# Interface variants of a minibinder against a bacterial MazF family transcriptional regulator

The target was a bacterial MazF family transcriptional regulator.

Target sequence: MRRGEVYRTRERVSERGGKPGFYVVVSRTFVAEHEDVSTVVCAPVYGEVLGLTTEVVLGPEDGLPRTSAIRCDFLTLMFKTKLTHFVSTLSATKLAQLNRALAHALELPLGPGSIAPFR

Starting binder sequence: MSNREMFKRIASSKYKGFSTETLEKVLEGVQKAIEILKEKVEKNEGKFSEEILDEMINLFKMALLIRMQLEQQ

Backbone model:
Amino acid sequence: MRRGEVYRTRERVSERGGKPGFYVVVSRTFVAEHEDVSTVVCAPVYGEVLGLTTEVVLGPEDGLPRTSAIRCDFLTLMFKTKLTHFVSTLSATKLAQLNRALAHALELPLGPGSIAPFR
Amino acid sequence: MSNREMFKRIASSKYKGFSTETLEKVLEGVQKAIEILKEKVEKNEGKFSEEILDEMINLFKMALLIRMQLEQQ
């Protein structure tokens, strides 16, 4: 399990107020050596695309059923056991977008000429 | 279980027995480490490696859990 891997949870999202069914791992690989071995930081994937600099647009090419967005502004902890179904690994292009969206969400001082992607 | 309740349980499991004073000191150290990484990125003209991003995310997780535990005490 490493950054840029897309997982689906086994538990169904409720009709209302449910959590997203897809998550992208954003932590470094947690192998058995870490005290936090049971959890990983993820960004949820939502069906709405808001156009934020902290979003990454995904679609069927990434294993999603529809156009969706990774929400790096909504980082969360997940039990590794909840990430039950591997879906895909982000392409190099999408991984670069993910890293930039994470940098925006974590407020890293990016250099001049940062360009928000158009859809 | 809500994400908030899940975070509370994880924070308690990790930091049980830490005094408020100790947690605040650890949090200050985490915050200082974050600033050091930001300075490295600034010094490198805004460029960052995946390793720096990995460490920032790890520090974010630590800060989140420490703040959650402080809120419970």

All structures and effects on binding were computed, and none was measured experimentally.

## The binder's loop and neighbouring helix 3

In the presence of F48V, predicted binding appeared diminished. Binder Phe48, in the loop before helix 3, had rested against target Asn99, Ala103, Leu108 and Leu110, whereas the valine variant could not be placed reliably. Valine was probably too short to cover this largely nonpolar patch.

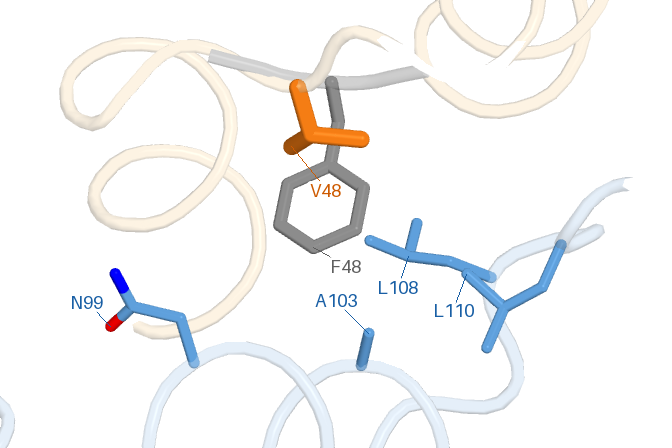
F48V overlaid on the parent pose, with the old side chain gray, the new one orange, and target Asn99, Ala103, Leu108 and Leu110 blue. Here and below, any dashes link polar atoms that lie close in one sampled model; the text goes by what most predictions agree on, which may be fewer bonds.

Under L53F, the modelled affinity moved downward. Leu53 of binder helix 3 had fitted against target Arg3, Asn99 and Leu102. Phenylalanine gave no dependable binding geometry, suggesting that a rigid ring suited this space poorly.

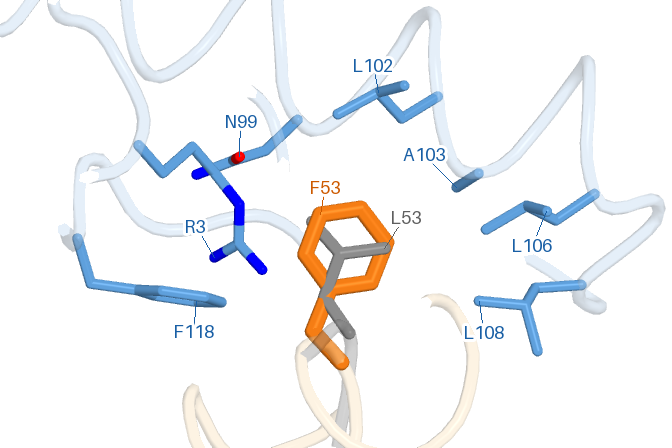
L53F among target Arg3, Asn99, Leu102 and Ala103.

## Faces of the three binder helices

Carrying K14R, the binder was predicted to attach with about equal firmness. Lys14 in helix 1 had only grazed target Glu35, and arginine found no lasting partner, as might be expected at a peripheral position. The starting design remained the parent sequence.

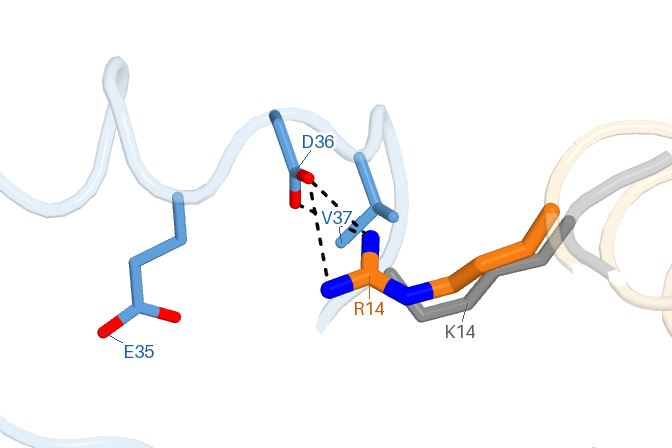
K14R near target Glu35, Asp36 and Val37.

After F60W, the computed affinity was much higher. Phe60 in binder helix 3 had contacted target Leu75 alone, while tryptophan also reached target Val41, Thr76 and Leu106. The larger indole ring probably filled a hydrophobic space left partly empty by phenylalanine. This variant became the parent sequence.

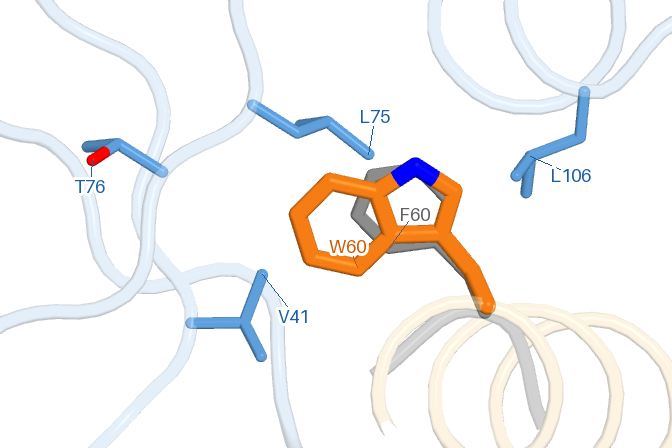
F60W among target Val41, Leu75, Thr76 and Leu106.

Should the binder carry V41L, the models indicated, its affinity would fall sharply. Binder Val41 in helix 2 had lain against target Leu108 and Pro109, but leucine left the complex poorly defined. Both residues are hydrophobic, so the extra length was the likelier problem.

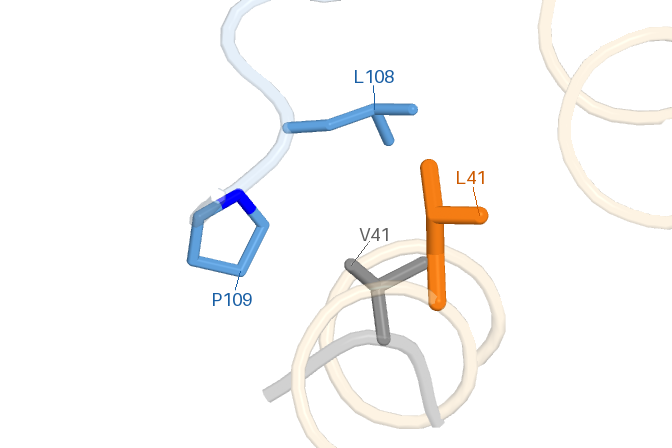
V41L overlaid on the parent pose beside target Leu108 and Pro109.

In the presence of E50Q, modelled binding appeared weaker. Glu50 in binder helix 3 had hydrogen-bonded to target Asn99, and glutamine kept that bond and added one to target Arg3. However, binder Leu53 lost contact with Arg3, and binder Asp54 lost its salt bridge to target Arg28. These losses may have outweighed the new bond.

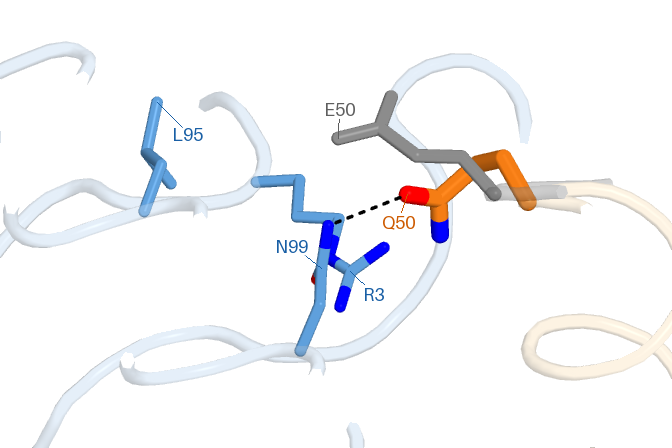
E50Q with target Arg3, Leu95 and Asn99.

Under E42R, the predicted affinity moved upward. Both side chains at this helix 2 position touched target Pro109, so the contacts did not explain the gain. A positive charge may have been more compatible with a target segment bearing Glu107, although Arg42 formed no salt bridge. The swap joined F60W in the parent sequence.

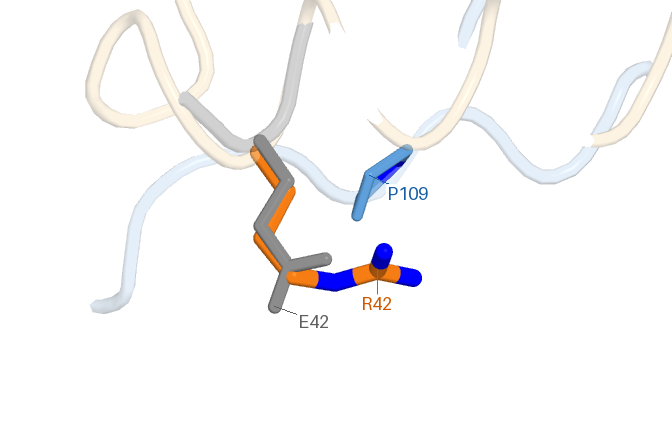
E42R beside target Pro109.

## Contacts along target residues 99 to 110

Carrying M56Y, the binder was expected to attach far less firmly. Met56 in helix 3 had nestled against target Leu106 and Leu108. Tyrosine retained both and hydrogen-bonded to the Leu106 backbone, but binder Lys38 lost its packing and salt bridge with target Glu107, and binder Val41 parted from Leu108. The stiff ring may have displaced helix 2.

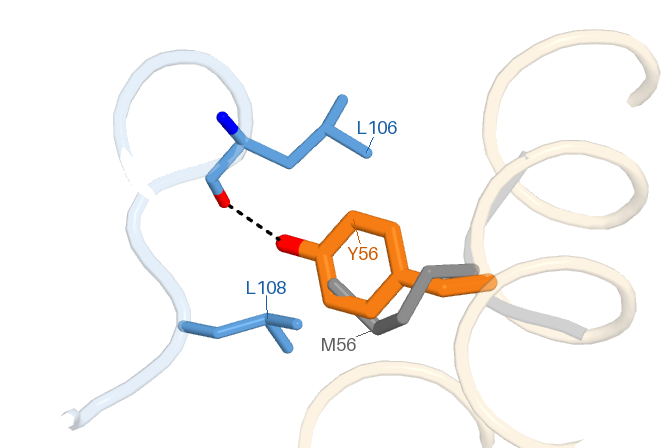
M56Y against target Leu106 and Leu108.

After L53T, the calculated affinity was much lower. The contacts of binder Leu53 with target Arg3, Asn99 and Leu102 gave way to an uncertain arrangement of the two chains. Threonine, shorter and more polar, probably could not replace leucine's nonpolar surface.

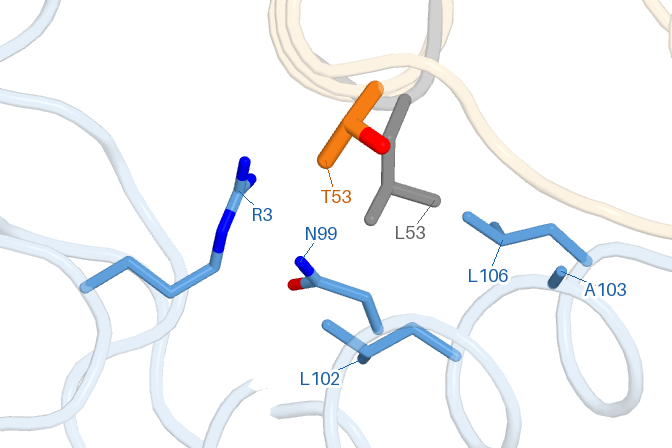
L53T overlaid on the parent pose near target Arg3, Asn99 and Leu102.

Were the binder to carry F48M, its affinity was predicted to fall steeply. Methionine in the loop still reached target Ala103 and Leu110, but no longer Asn99 or Leu108. Binder Val41 also lost Leu108, while binder Gly46 gained a main-chain hydrogen bond with target Gly111. A flexible hydrophobic chain seemed a poor substitute for the broad aromatic ring.

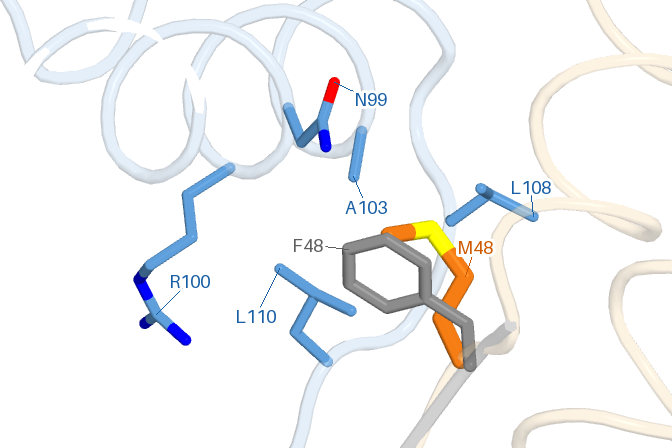
F48M among target Asn99, Ala103, Leu108 and Leu110.

In the presence of K38Y, computed binding appeared greatly diminished. Lys38 in binder helix 2 had lain along target Glu107 and Pro109, forming a salt bridge with the glutamate. No reliable complex emerged with tyrosine, plausibly because a neutral ring could not supply that charge pairing.

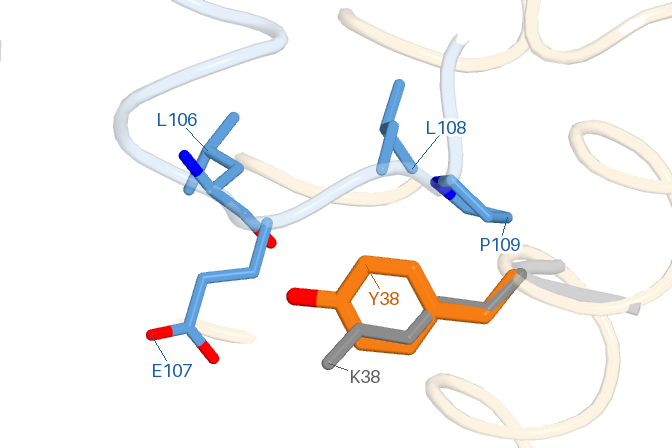
K38Y overlaid on the parent pose beside target Glu107 and Pro109.

## Binder helix 1 and the target strand

Under F7L, the modelled affinity moved upward. Phe7 in binder helix 1 had touched target Thr39, Leu77 and Phe79. Leucine kept only Leu77, but neighbouring binder Met6 gained contact with target Met78. The smaller side chain may have let the helix settle better against this strand. The swap was carried forward with F60W and E42R.

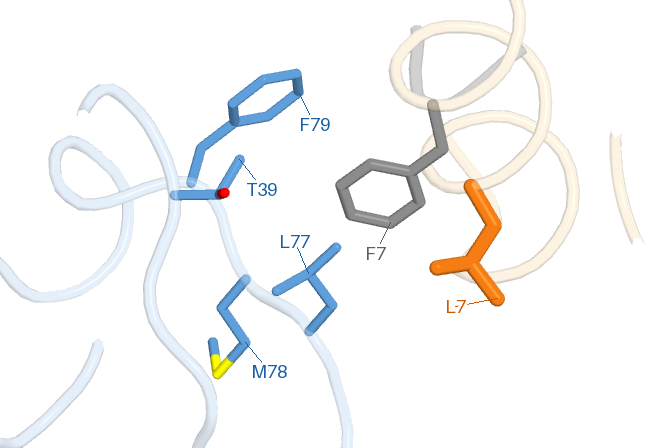
F7L with target Thr39, Leu77, Met78 and Phe79.

## Binder helices 2 and 3 and their connecting loop

Carrying L53T, the updated parent sequence was predicted to attach far less firmly. Here binder Leu53 had contacted target Ala103 as well as Arg3, Asn99 and Leu102. Threonine again yielded no trustworthy placement, consistent with a need for leucine's size and hydrophobicity in both backgrounds.

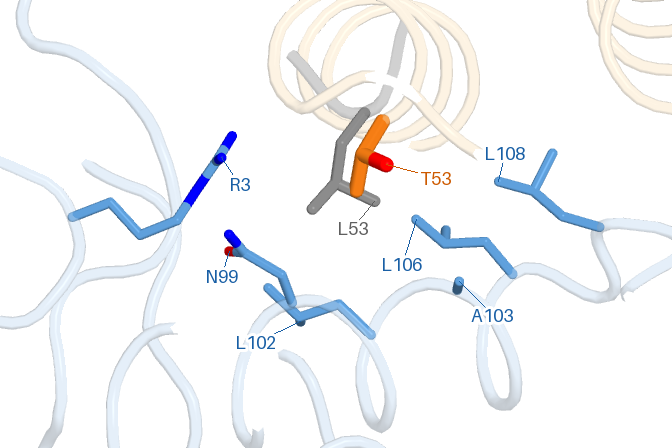
L53T overlaid on the parent pose among target Arg3, Asn99, Leu102 and Ala103.

After M56W, the expected affinity was much lower. Tryptophan in helix 3 kept target Leu106, gave up Leu108 and reached Leu75, Leu102 and Ala105. The binder shifted: its Leu7 gained target Phe79, but its Met6 left target Met78 and its Lys38 no longer packed against target Glu107 or Pro109. As with tyrosine, added bulk apparently won local contacts at the expense of the wider interface.

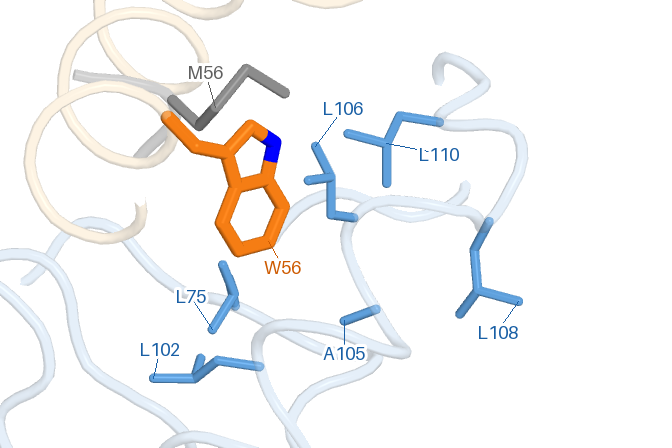
M56W among target Leu75, Leu102, Ala105, Leu106 and Leu108.

Should the binder carry F48G, the calculations suggested, its affinity would fall markedly. Binder Phe48 had spanned target Asn99, Ala103, Leu108, Leu110 and Ile115, and with glycine the binding mode was unresolved. Removing the side chain presumably emptied this patch and may also have loosened the loop.

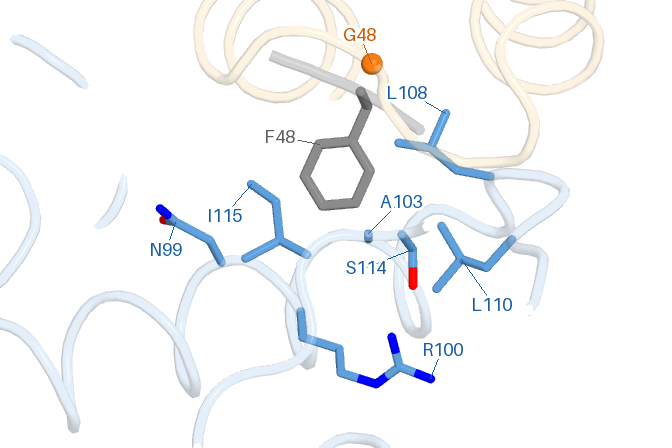
F48G overlaid on the parent pose near target Asn99, Ala103, Leu108, Leu110 and Ile115.

In the presence of K38L, predicted binding appeared strongly reduced. Binder Lys38 had paired with target Glu107 and touched Pro109, whereas the leucine variant could not be positioned with confidence. Together with K38Y, this suggested that nonpolar contact could not replace the charge.

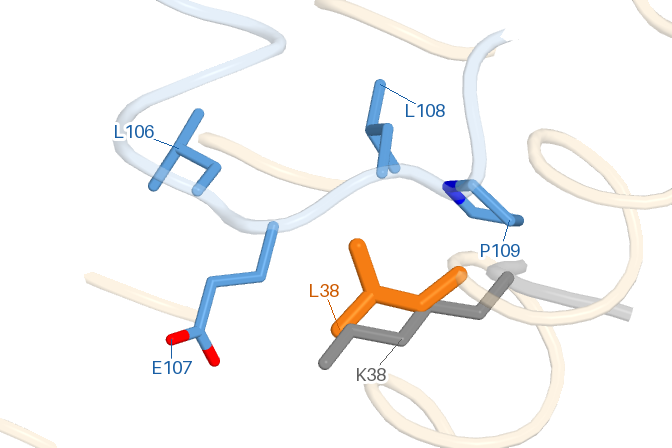
K38L overlaid on the parent pose beside target Glu107 and Pro109.

Under V41I, the computed affinity moved far downward. Isoleucine preserved the contacts of binder Val41 with target Leu108 and Pro109. However, binder Lys38 lost its packing and salt bridge with target Glu107, and binder Met6 lost target Met78. As with leucine, one extra carbon seemed enough to disturb a close fit.

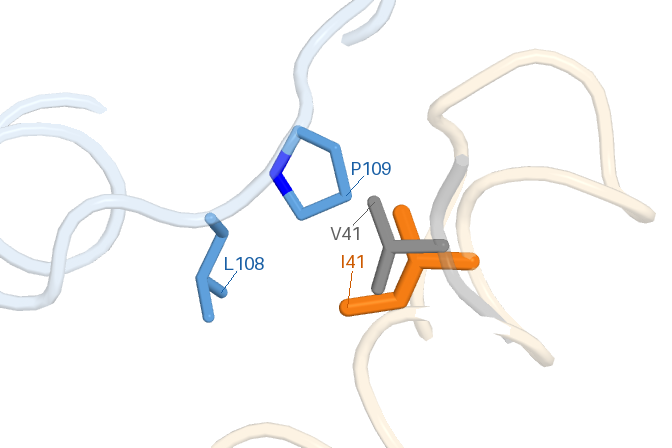
V41I against target Leu108 and Pro109.

Carrying G46S, the binder was modelled as attaching much less firmly. Gly46 in the loop had only brushed target Pro109, Leu110, Gly111 and Ser114, and serine held no persistent contact. The binder moved, and its Asn3 hydrogen-bonded to the backbone of target Leu77, while its Met6, Lys38 and Phe48 lost target Met78, Pro109 and Leu108, respectively. Glycine may have permitted a loop shape or close approach unavailable to serine.

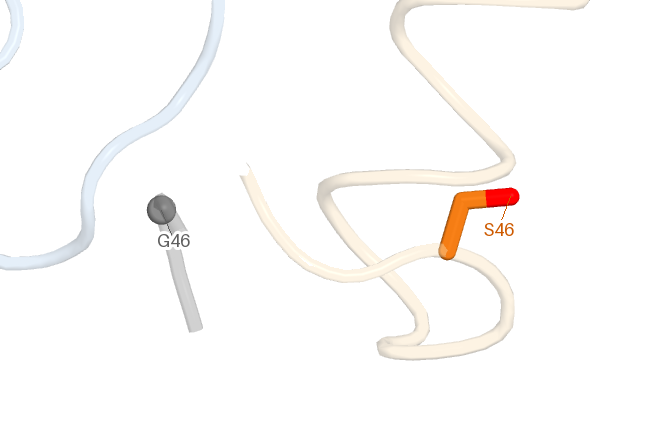
G46S with the parent binder overlaid on the variant's pose and no target residue near enough to draw.

## The assembled interface

The best design combined F7L, E42R and F60W, and its predicted binding was far stronger than that of the starting binder.

Final binder sequence: MSNREMLKRIASSKYKGFSTETLEKVLEGVQKAIEILKEKVRKNEGKFSEEILDEMINLWKMALLIRMQLEQQ

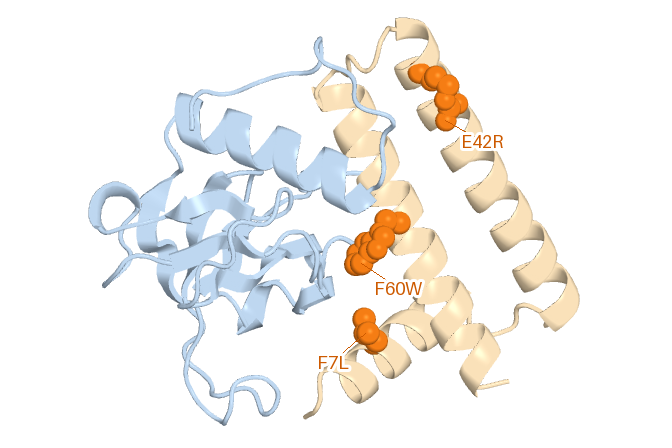
The final complex, with the target pale blue, the binder pale orange, and binder Leu7, Arg42 and Trp60 as orange spheres.

The predictions favoured a closely fitted hydrophobic centre. This comprised binder Phe48 over target Ala103, Leu108 and Leu110, binder Leu53 against target Leu102, flexible binder Met56 on target Leu106 and Leu108, and binder Trp60 reaching from target Leu75 to Leu106. In binder helix 2, they favoured positive Lys38 opposite target Glu107, with compact Val41 and Arg42 beside target Pro109. Elsewhere in the binder, they preferred glycine at 46, glutamate to glutamine at 50, and leucine to phenylalanine at 7, facing target Leu77.

The swaps to avoid were those that enlarged binder positions 41 or 46, placed rings at 53 or 56, made 53 small and polar, or removed the ring at 48 or the charge at 38. Added bulk was favoured at position 60, whereas new hydrogen bonds brought no predicted benefit when established packing or salt bridges were lost alongside them.